Target, Sporulation initiation factor Spo0A C-terminal domain-containing protein: MERKIRKILVELGMKQYLPGFQYIIEVEMLMFENRNRRLSEIYRIIGEEHSTKEKSVYQAIKWVVGNINTTTELYKKINETDKPVSIYMFVNSLYLYLWEDRKNED

Starting nanobody, numbered sequentially along the chain: QVQLQESGGGLVQAGGSLRLSCAASGSISSIAYMGWYRQAPGKEREFVAGIRRYGSTRYADSVKGRFTISRDNDTVYLQMNSLKPEDTAVYYCAAVGFVSEDSTAVKEYWGQGTQVTVSS

Co-folded model of the target and the binder:
């Protein structure tokens, strides 16, 4: 799962050295672990893991999502638009994209 | 909360056609995805076709050009043309919805399945 998410984010043009890159991977992995968490709880968990504040996690994710190249075919497949989307929409759309064919990963 | 009811399965000769329907009912406010999955005896369940809320579609390579997914509100259809014996399986409808906009809580729903049998 983690390796698949990493490949998708790289294909979207997201820079691996930015903290938000790793945080998005961890958001998705936490969502697959427990589907009843709020995003704020997820950010808090990630913040504790990385010795940083919930708001710092949010800002790092906001930066990388806000700088995605929205013109790629993969972006359109995930988000059903070539326009920027909110963090909430991006994270849930990526979760759904991963969910649709997760059976192929056994 | 949400129930999925498949219909339209049956026995058909190779080269024939069937149309599957899946109606979603209940109190869910938002279904983001509906799709079809199939499982042949002794095999793993596999993706067949899916459709997103705004109409984006995806197909397994094995069915491209033969199957068409479409959606009318909370009902999804699978038009299956040029059927082959290897399409024989139980076909399951699935749906995914998000609980609220401030949560990543996800609900997934599955139908009980409908049998498609393609005789040679």
């Amino acid at each position: 799962m983690e390796r698949k998410i990493r490949k998708i984010l790289v294909e979207l043009g997201m820079k691996q050295y930015l903290p938000g890159f790793q945080y998005i991977i961890e958001v998705e992995m936490l969502m697959f672990e427990n589907r009843n968490r709020r995003l704020s709880e997820i950010y808090r968990i990630i913040g504790e893991e990385h010795s940083t504040k919930e708001k710092s996690v949010y800002q790092a994710i906001k930066w990388v999502v806000g700088n995605i190249n929205t013109t790629t075919e993969l972006y359109k497949k995930i988000n059903e638009t070539d326009k920027p989307v909110s963090i909430y929409m991006f994270v849930n759309s990526l979760y759904l994209y991963l969910w649709e064919d997760r059976k192929n990963e056994d | 909360q949400v129930q999925l009811q498949e219909s339209g399965g049956g026995l058909v000769q190779a080269g024939g056609s069937l149309r599957l329907s899946c109606a979603a009912s209940g109190s869910i406010s938002s279904i983001a995805y509906m799709g079809w999955y199939r499982q042949a005896p002794g095999k793993e369940r596999e993706f067949v076709a899916g459709i997103r809320r705004y109409g984006s579609t995806r197909y397994a390579d094995s069915v491209k050009g033969r199957f068409t997914i479409s959606r009318d509100n909370d009902t999804v259809y699978l038009q299956m043309n040029s059927l082959k014996p290897e399409d024989t399986a139980v076909y399951y409808c699935a749906a995914v919805g998000f609980v609220s906009e401030d949560s990543t809580a996800v609900k997934e729903y599955w139908g009980q399945g409908t049998q498609v049998t393609v005789s040679s």

All structures and outcomes here come from comparing computed predictions, and none was measured.

## Trial 1: Asp102 and Lys107

What does D102G + K107F do in the nanobody's CDR3? The pair is predicted to improve binding, and the variant becomes the parent. Position 102 only grazes the target before and after, and position 107 never holds a steady contact. Elsewhere, binder Phe98 gains packing on target Tyr95, while binder Ser103 loses its backbone hydrogen bond to target Tyr88. Glycine may let the loop settle differently, but neither substitution can be credited alone.

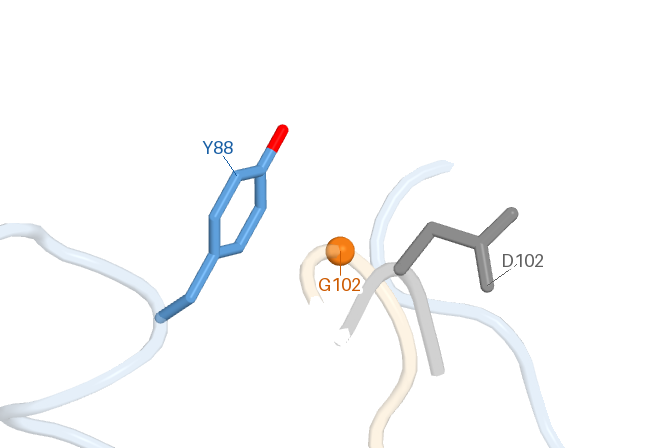
D102G near target Tyr88, with the old side chain gray, the new one orange and target residues blue. The close-ups each come from a single predicted structure, whose polar contacts are dashed; the text follows the consensus of the predictions, so the two can differ.

## Trial 2: Gly55, Ser56 and Glu101

How does G55Q + S56R in CDR2, with E101D in CDR3, fare? The variant is expected to be a weaker binder and is dropped. In the parent, Gly55 and Ser56 hydrogen-bond to target Glu80, and Glu101 rests against target Tyr88. The variant has no reliable modelled pose, so crowding around Glu80 is only a guess.

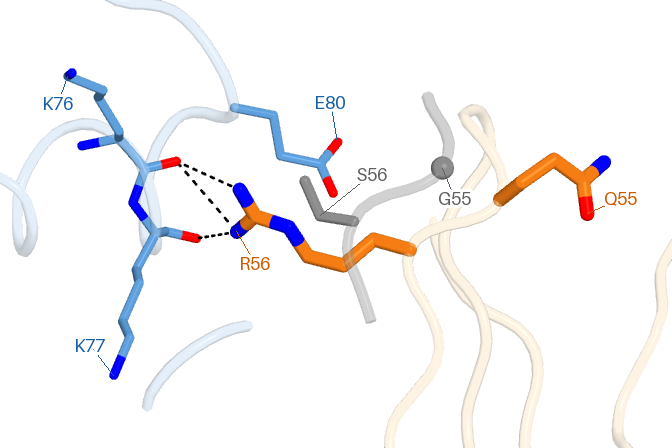
S56R and G55Q with target Lys76, Lys77 and Glu80.

## Trial 3: Ala105

What follows from A105V in CDR3? Binding is predicted to improve greatly, making this the new parent. Valine lies against target Asn36, as alanine did. Next door, binder Thr104 gains a hydrogen bond to the backbone of target Leu39, though binder Tyr33 loses contact with target Leu96. A branched side chain favors an extended backbone, which may steady this stretch along the target's loop.

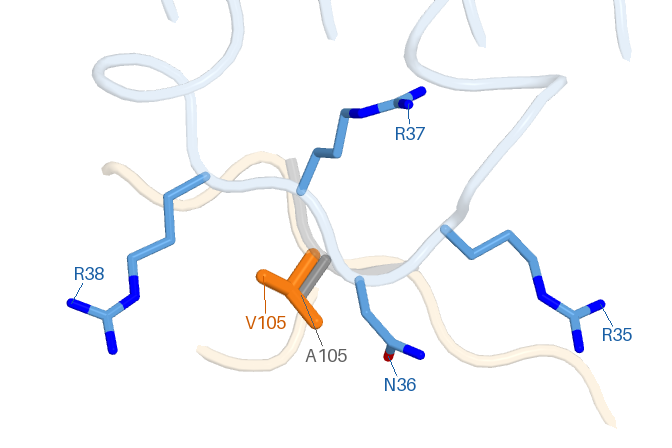
A105V beside target Arg35, Asn36, Arg37 and Arg38.

## Trial 4: Val96

Does V96I in CDR3 make a difference? Predicted binding is about the same, so the parent stays. Both side chains sit against Leu96 and Trp99 on a target helix, and valine apparently covers this hydrophobic patch well enough.

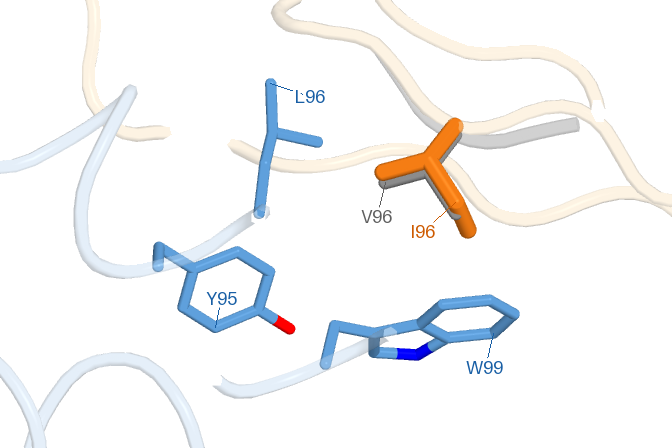
V96I with target Tyr95, Leu96 and Trp99.

## Trial 5: Glu108

What happens when E108R reverses a CDR3 charge? Little change in binding is expected, and valine at 105 with glutamate at 108 remains the parent combination. Glutamate forms a salt bridge with target Arg35 and a hydrogen bond to target Trp99. Arginine loses both and brings like charges together, but still leans on Trp99. A new salt bridge from binder Glu44 to target Lys103 may compensate.

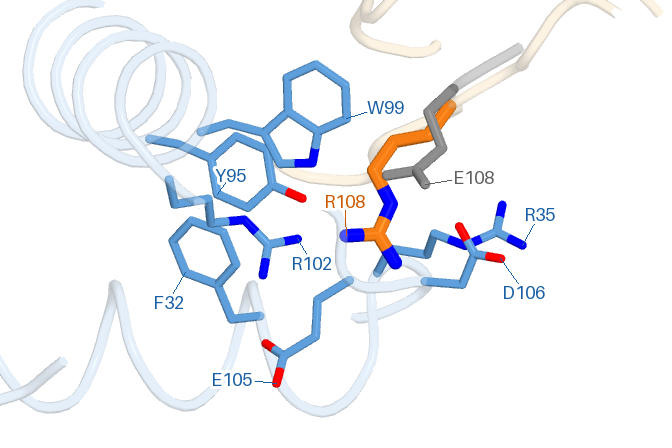
E108R among target residues including Arg35, Trp99 and Asp106.

## Trial 6: Tyr33 and Thr104

What comes of Y33F in CDR1 with T104V in CDR3? Together they are predicted to impair binding severely and are discarded. Phe33 keeps tyrosine's contacts with target Trp99 and Glu100. Thr104 had nestled against target Met31 and Leu39 and hydrogen-bonded to the backbone of Arg37 and Leu39, whereas valine makes no lasting contact. Its missing hydroxyl is the likelier cause, although the pair is not separated.

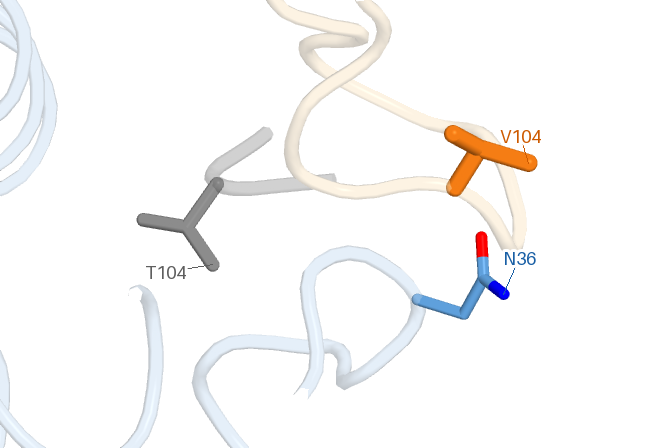
T104V near target Asn36, with the old binder laid onto the new pose.

## Trial 7: Arg53, Tyr54 and Val106

How does R53Q + Y54F in CDR2, plus V106E in CDR3, compare? This is expected to be a much weaker binder, so the parent stands. Val106 had paired backbones with target Arg35 and packed against Arg35 and Tyr95, but glutamate merely brushes Arg35 despite its opposite charge. Position 53 stays marginal, while binder positions 54 and 55 lose backbone hydrogen bonds to target Glu80. The pose shifts, perhaps because both loops lose their footing.

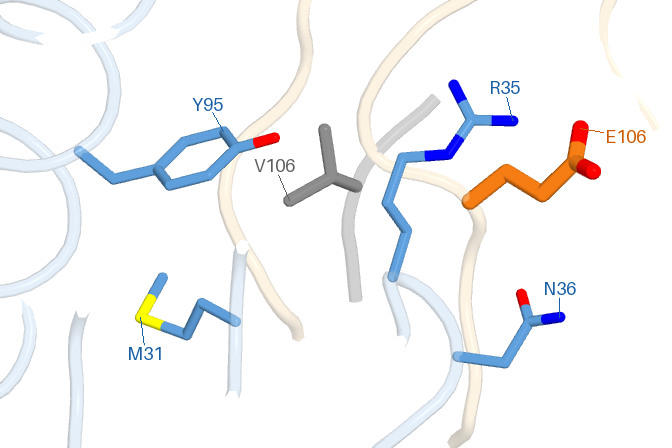
V106E with target Met31, Arg35, Asn36 and Tyr95.

## Trial 8: Glu108

What is the effect of E108D, which shortens this CDR3 acid? It is predicted to impair binding and is not kept. Aspartate retains the salt bridge to target Arg35, but loses packing on it and the hydrogen bond to target Trp99, and lies near the target's acidic Asp106. Since arginine was tolerated, reach may matter more than charge here.

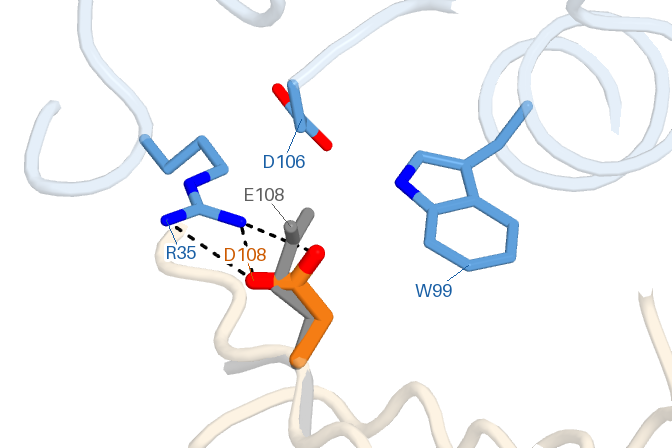
E108D with target Arg35, Trp99 and Asp106.

## Trial 9: Tyr33 and Ser100

Where does Y33A in CDR1 with S100G in CDR3 lead? A weaker binder is expected, and the parent is retained. Alanine gives up tyrosine's packing on target Trp99 and Glu100, and binder Tyr54 and Gly55 lose their hold on target Glu80. These losses seem to outweigh the gains, including a backbone hydrogen bond from Gly100 to target Tyr88, where serine had no steady contact.

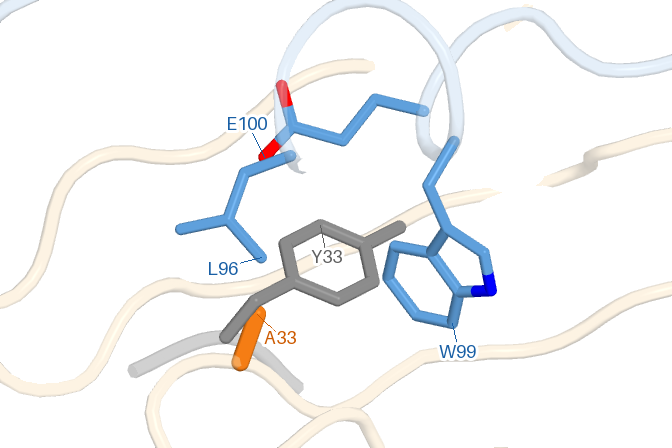
Y33A with target Leu96, Trp99 and Glu100.

## Trial 10: Tyr33 and Ser100

And what of Y33W + S100G? This pair is also predicted to impair binding and is set aside. Tryptophan keeps tyrosine's contacts, reaches target Leu96 and hydrogen-bonds to target Glu100, while Gly100 in the binder stays uninvolved. The contacts do not explain the loss. S100G, shared with the previous trial, could contribute to both results.

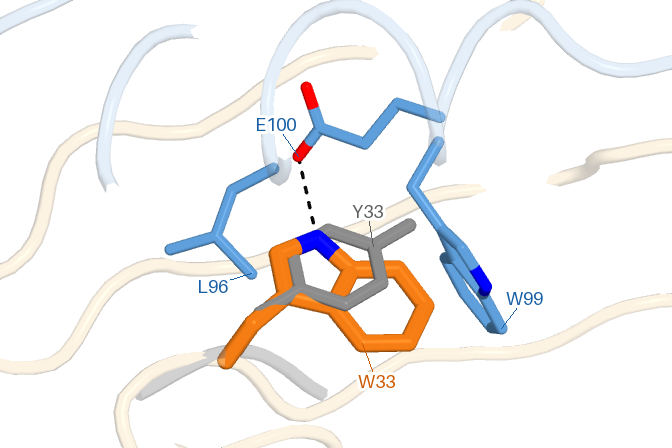
Y33W with target Leu96, Trp99 and Glu100.

## Trial 11: Arg53, Phe98 and Thr104

What does R53H in CDR2 do alongside F98S + T104A in CDR3? The variant is expected to be a far weaker binder and is dropped. No trustworthy pose emerges. In the parent, Arg53 is peripheral, but Phe98 covers target Asn92, Tyr95 and Leu96, and Thr104 bonds to the target's backbone. Losing the ring and the hydroxyl plausibly removes important anchors.

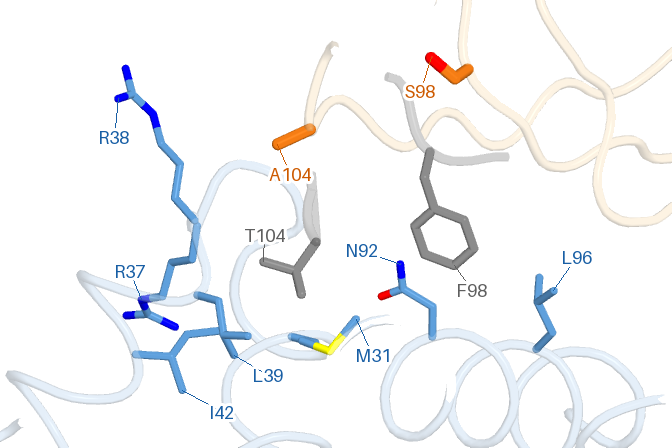
T104A and F98S laid onto the parent's pose, with target residues including Arg37, Leu39, Asn92 and Leu96.

## Trial 12: Ala32 and Tyr33

How does CDR1 respond to A32G + Y33L? Binding is predicted to improve, and both substitutions enter the parent. Leucine takes over tyrosine's packing on target Trp99 and Glu100, position 32 still just skims target Leu96, and binder Thr104 gains contact with target Tyr88. A compact hydrophobic side chain beside a flexible glycine may seat more easily, though their shares are unknown.

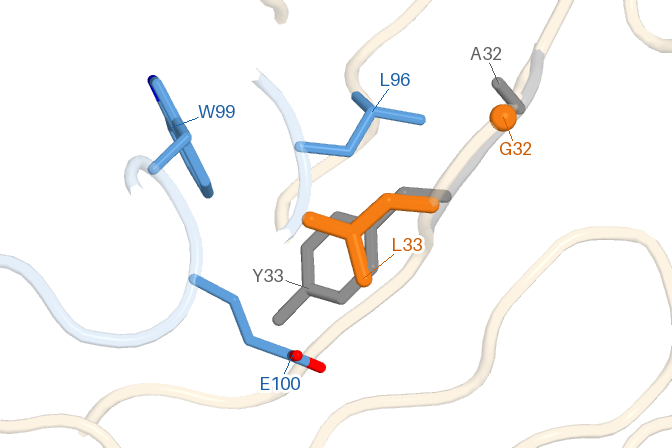
Y33L and A32G with target Leu96, Trp99 and Glu100.

## Trial 13: Tyr54 and Arg58

What results from Y54H + R58E in CDR2? A large impairment of binding is predicted, leaving the parent in place. Tyr54 had lain against target Glu80, while Arg58 formed salt bridges with target Glu100 and Asp101 and hydrogen-bonded to the backbone of Tyr97. The variant cannot be placed with confidence, but an acid facing that acidic patch would probably be repelled.

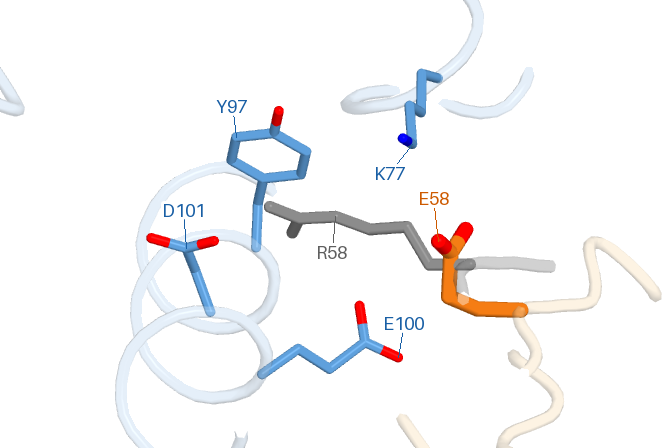
R58E with target Lys77, Tyr97, Glu100 and Asp101.

## Trial 14: Ile51, Ala94 and Gly102

What about I51V in CDR2 with A94V + G102M in CDR3? The result is expected to be a stronger binder and becomes the parent. Val94 meets target Trp99 with more bulk than alanine, and Met102 trades glycine's backbone hydrogen bond to target Tyr88 for packing on it. Position 51 remains marginal, and binder Tyr37 loses a hydrogen bond to the backbone of target Glu100. Fuller coverage of the aromatic rings may explain the joint gain.

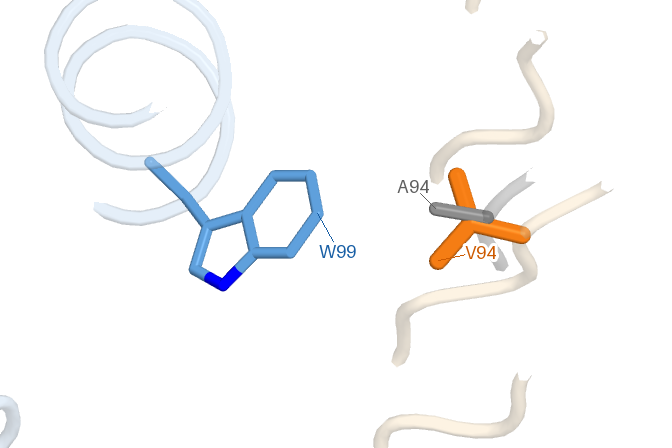
A94V beside target Trp99.

## Trial 15: Leu33 and Val106

How does L33E in CDR1 combine with V106W in CDR3? The combination is predicted to impair binding and is not adopted. Trp106 preserves valine's contacts and extends to target Leu96 and Trp99. Glu33, however, leaves Trp99 and sets a negative charge beside target Glu100, and binder Gly55 and Arg58 lose hydrogen bonds. Repulsion or the tryptophan's bulk could be responsible.

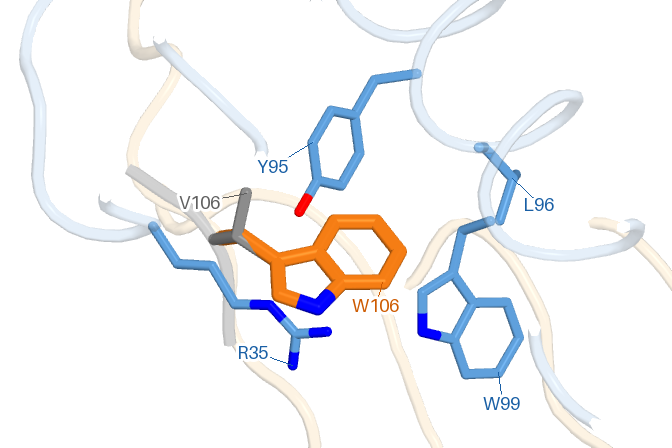
V106W with target Arg35, Tyr95, Leu96 and Trp99.

## Trial 16: Val105

Does V105I in CDR3 change anything? Binding is expected to stay roughly level, and valine remains. Both branched side chains touch target Asn36 and Arg38, so the extra carbon seems to add little.

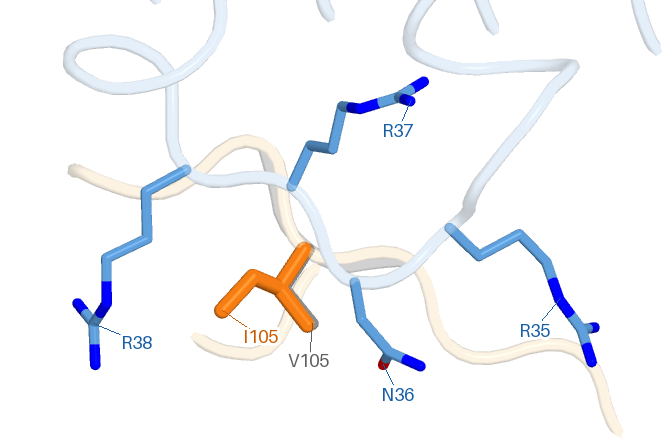
V105I beside target Arg35, Asn36, Arg37 and Arg38.

## Trial 17: Val105

What does the reversion V105A do? It yields what is expected to be a weaker binder, so valine stays. Alanine still touches target Asn36 but no longer reaches Arg38. Together with trials 3 and 16, this suggests that the position favors a branched side chain.

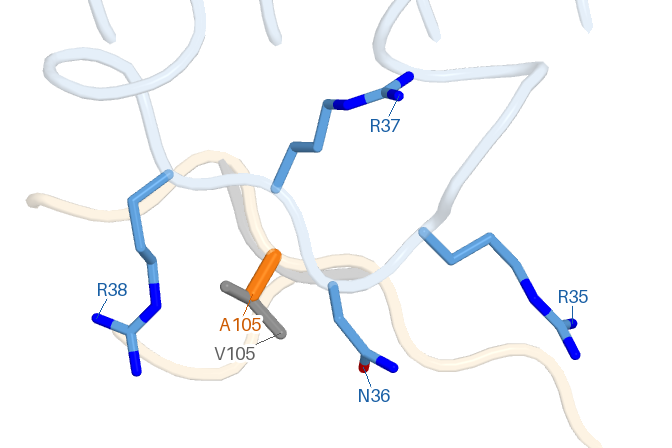
V105A beside target Arg35, Asn36, Arg37 and Arg38.

## Trial 18: Gly50 and Ser56

How does G50E + S56N in CDR2 turn out? The pair is predicted to impair binding and is dropped. Asn56 keeps serine's backbone bond to target Glu80 but swaps the side-chain bond for one to the backbone of target Lys77. Glu50 places an acid near target Glu100, which glycine scarcely touched, and binder Leu33 loses contact there. Charge repulsion is a plausible cause, though it is not isolated.

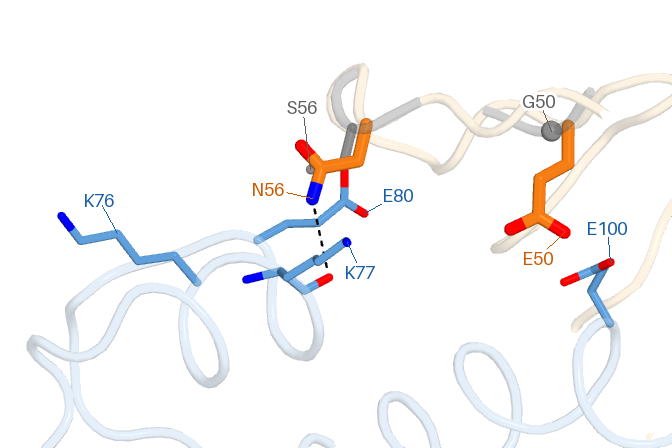
S56N and G50E with target Lys76, Lys77, Glu80 and Glu100.

## What the predictions favor

The best design comes from trial 14 and carries A32G + Y33L + I51V + A94V + D102M + A105V + K107F. It is expected to be a far stronger binder than the start, with a confidently modelled interface.

Its sequence: QVQLQESGGGLVQAGGSLRLSCAASGSISSIGLMGWYRQAPGKEREFVAGVRRYGSTRYADSVKGRFTISRDNDTVYLQMNSLKPEDTAVYYCVAVGFVSEMSTVVFEYWGQGTQVTVSS

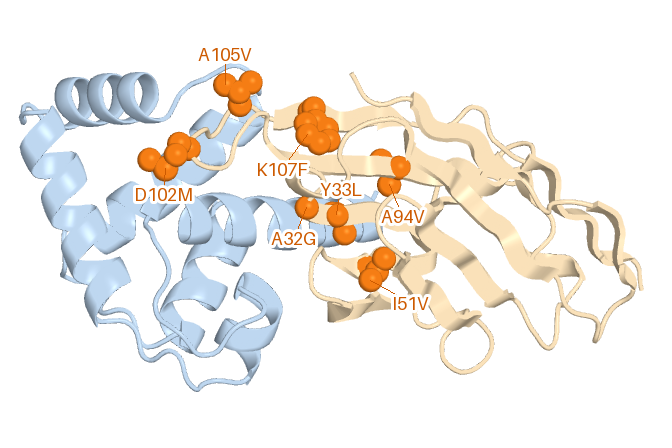
The final complex, with the target pale blue, the binder pale orange and side chains that differ from the start as orange spheres.

Along the target's loop from Arg35 to Arg38, the predictions favor a CDR3 with hydrogen-bonding threonine at 104, branched valine or isoleucine at 105, and valine at 106. The target's helical face of Tyr88, Tyr95, Leu96 and Trp99 suits hydrophobic partners, here binder Leu33, Val94, Val96, Phe98 and Met102. Binder position 108 appears to need a long side chain, with either charge tolerated. Target Glu80 is held by binder Tyr54, Gly55 and Ser56, while target Glu100 and Asp101 pair with binder Arg58.

The predictions argue against alanine at binder position 105 and aspartate at 108. Less certainly, since these changes came in combinations, they disfavor losing the hydroxyl at 104 or the ring at 98, placing an acid at 106, and introducing acids at 33, 50 or 58 opposite target Glu100.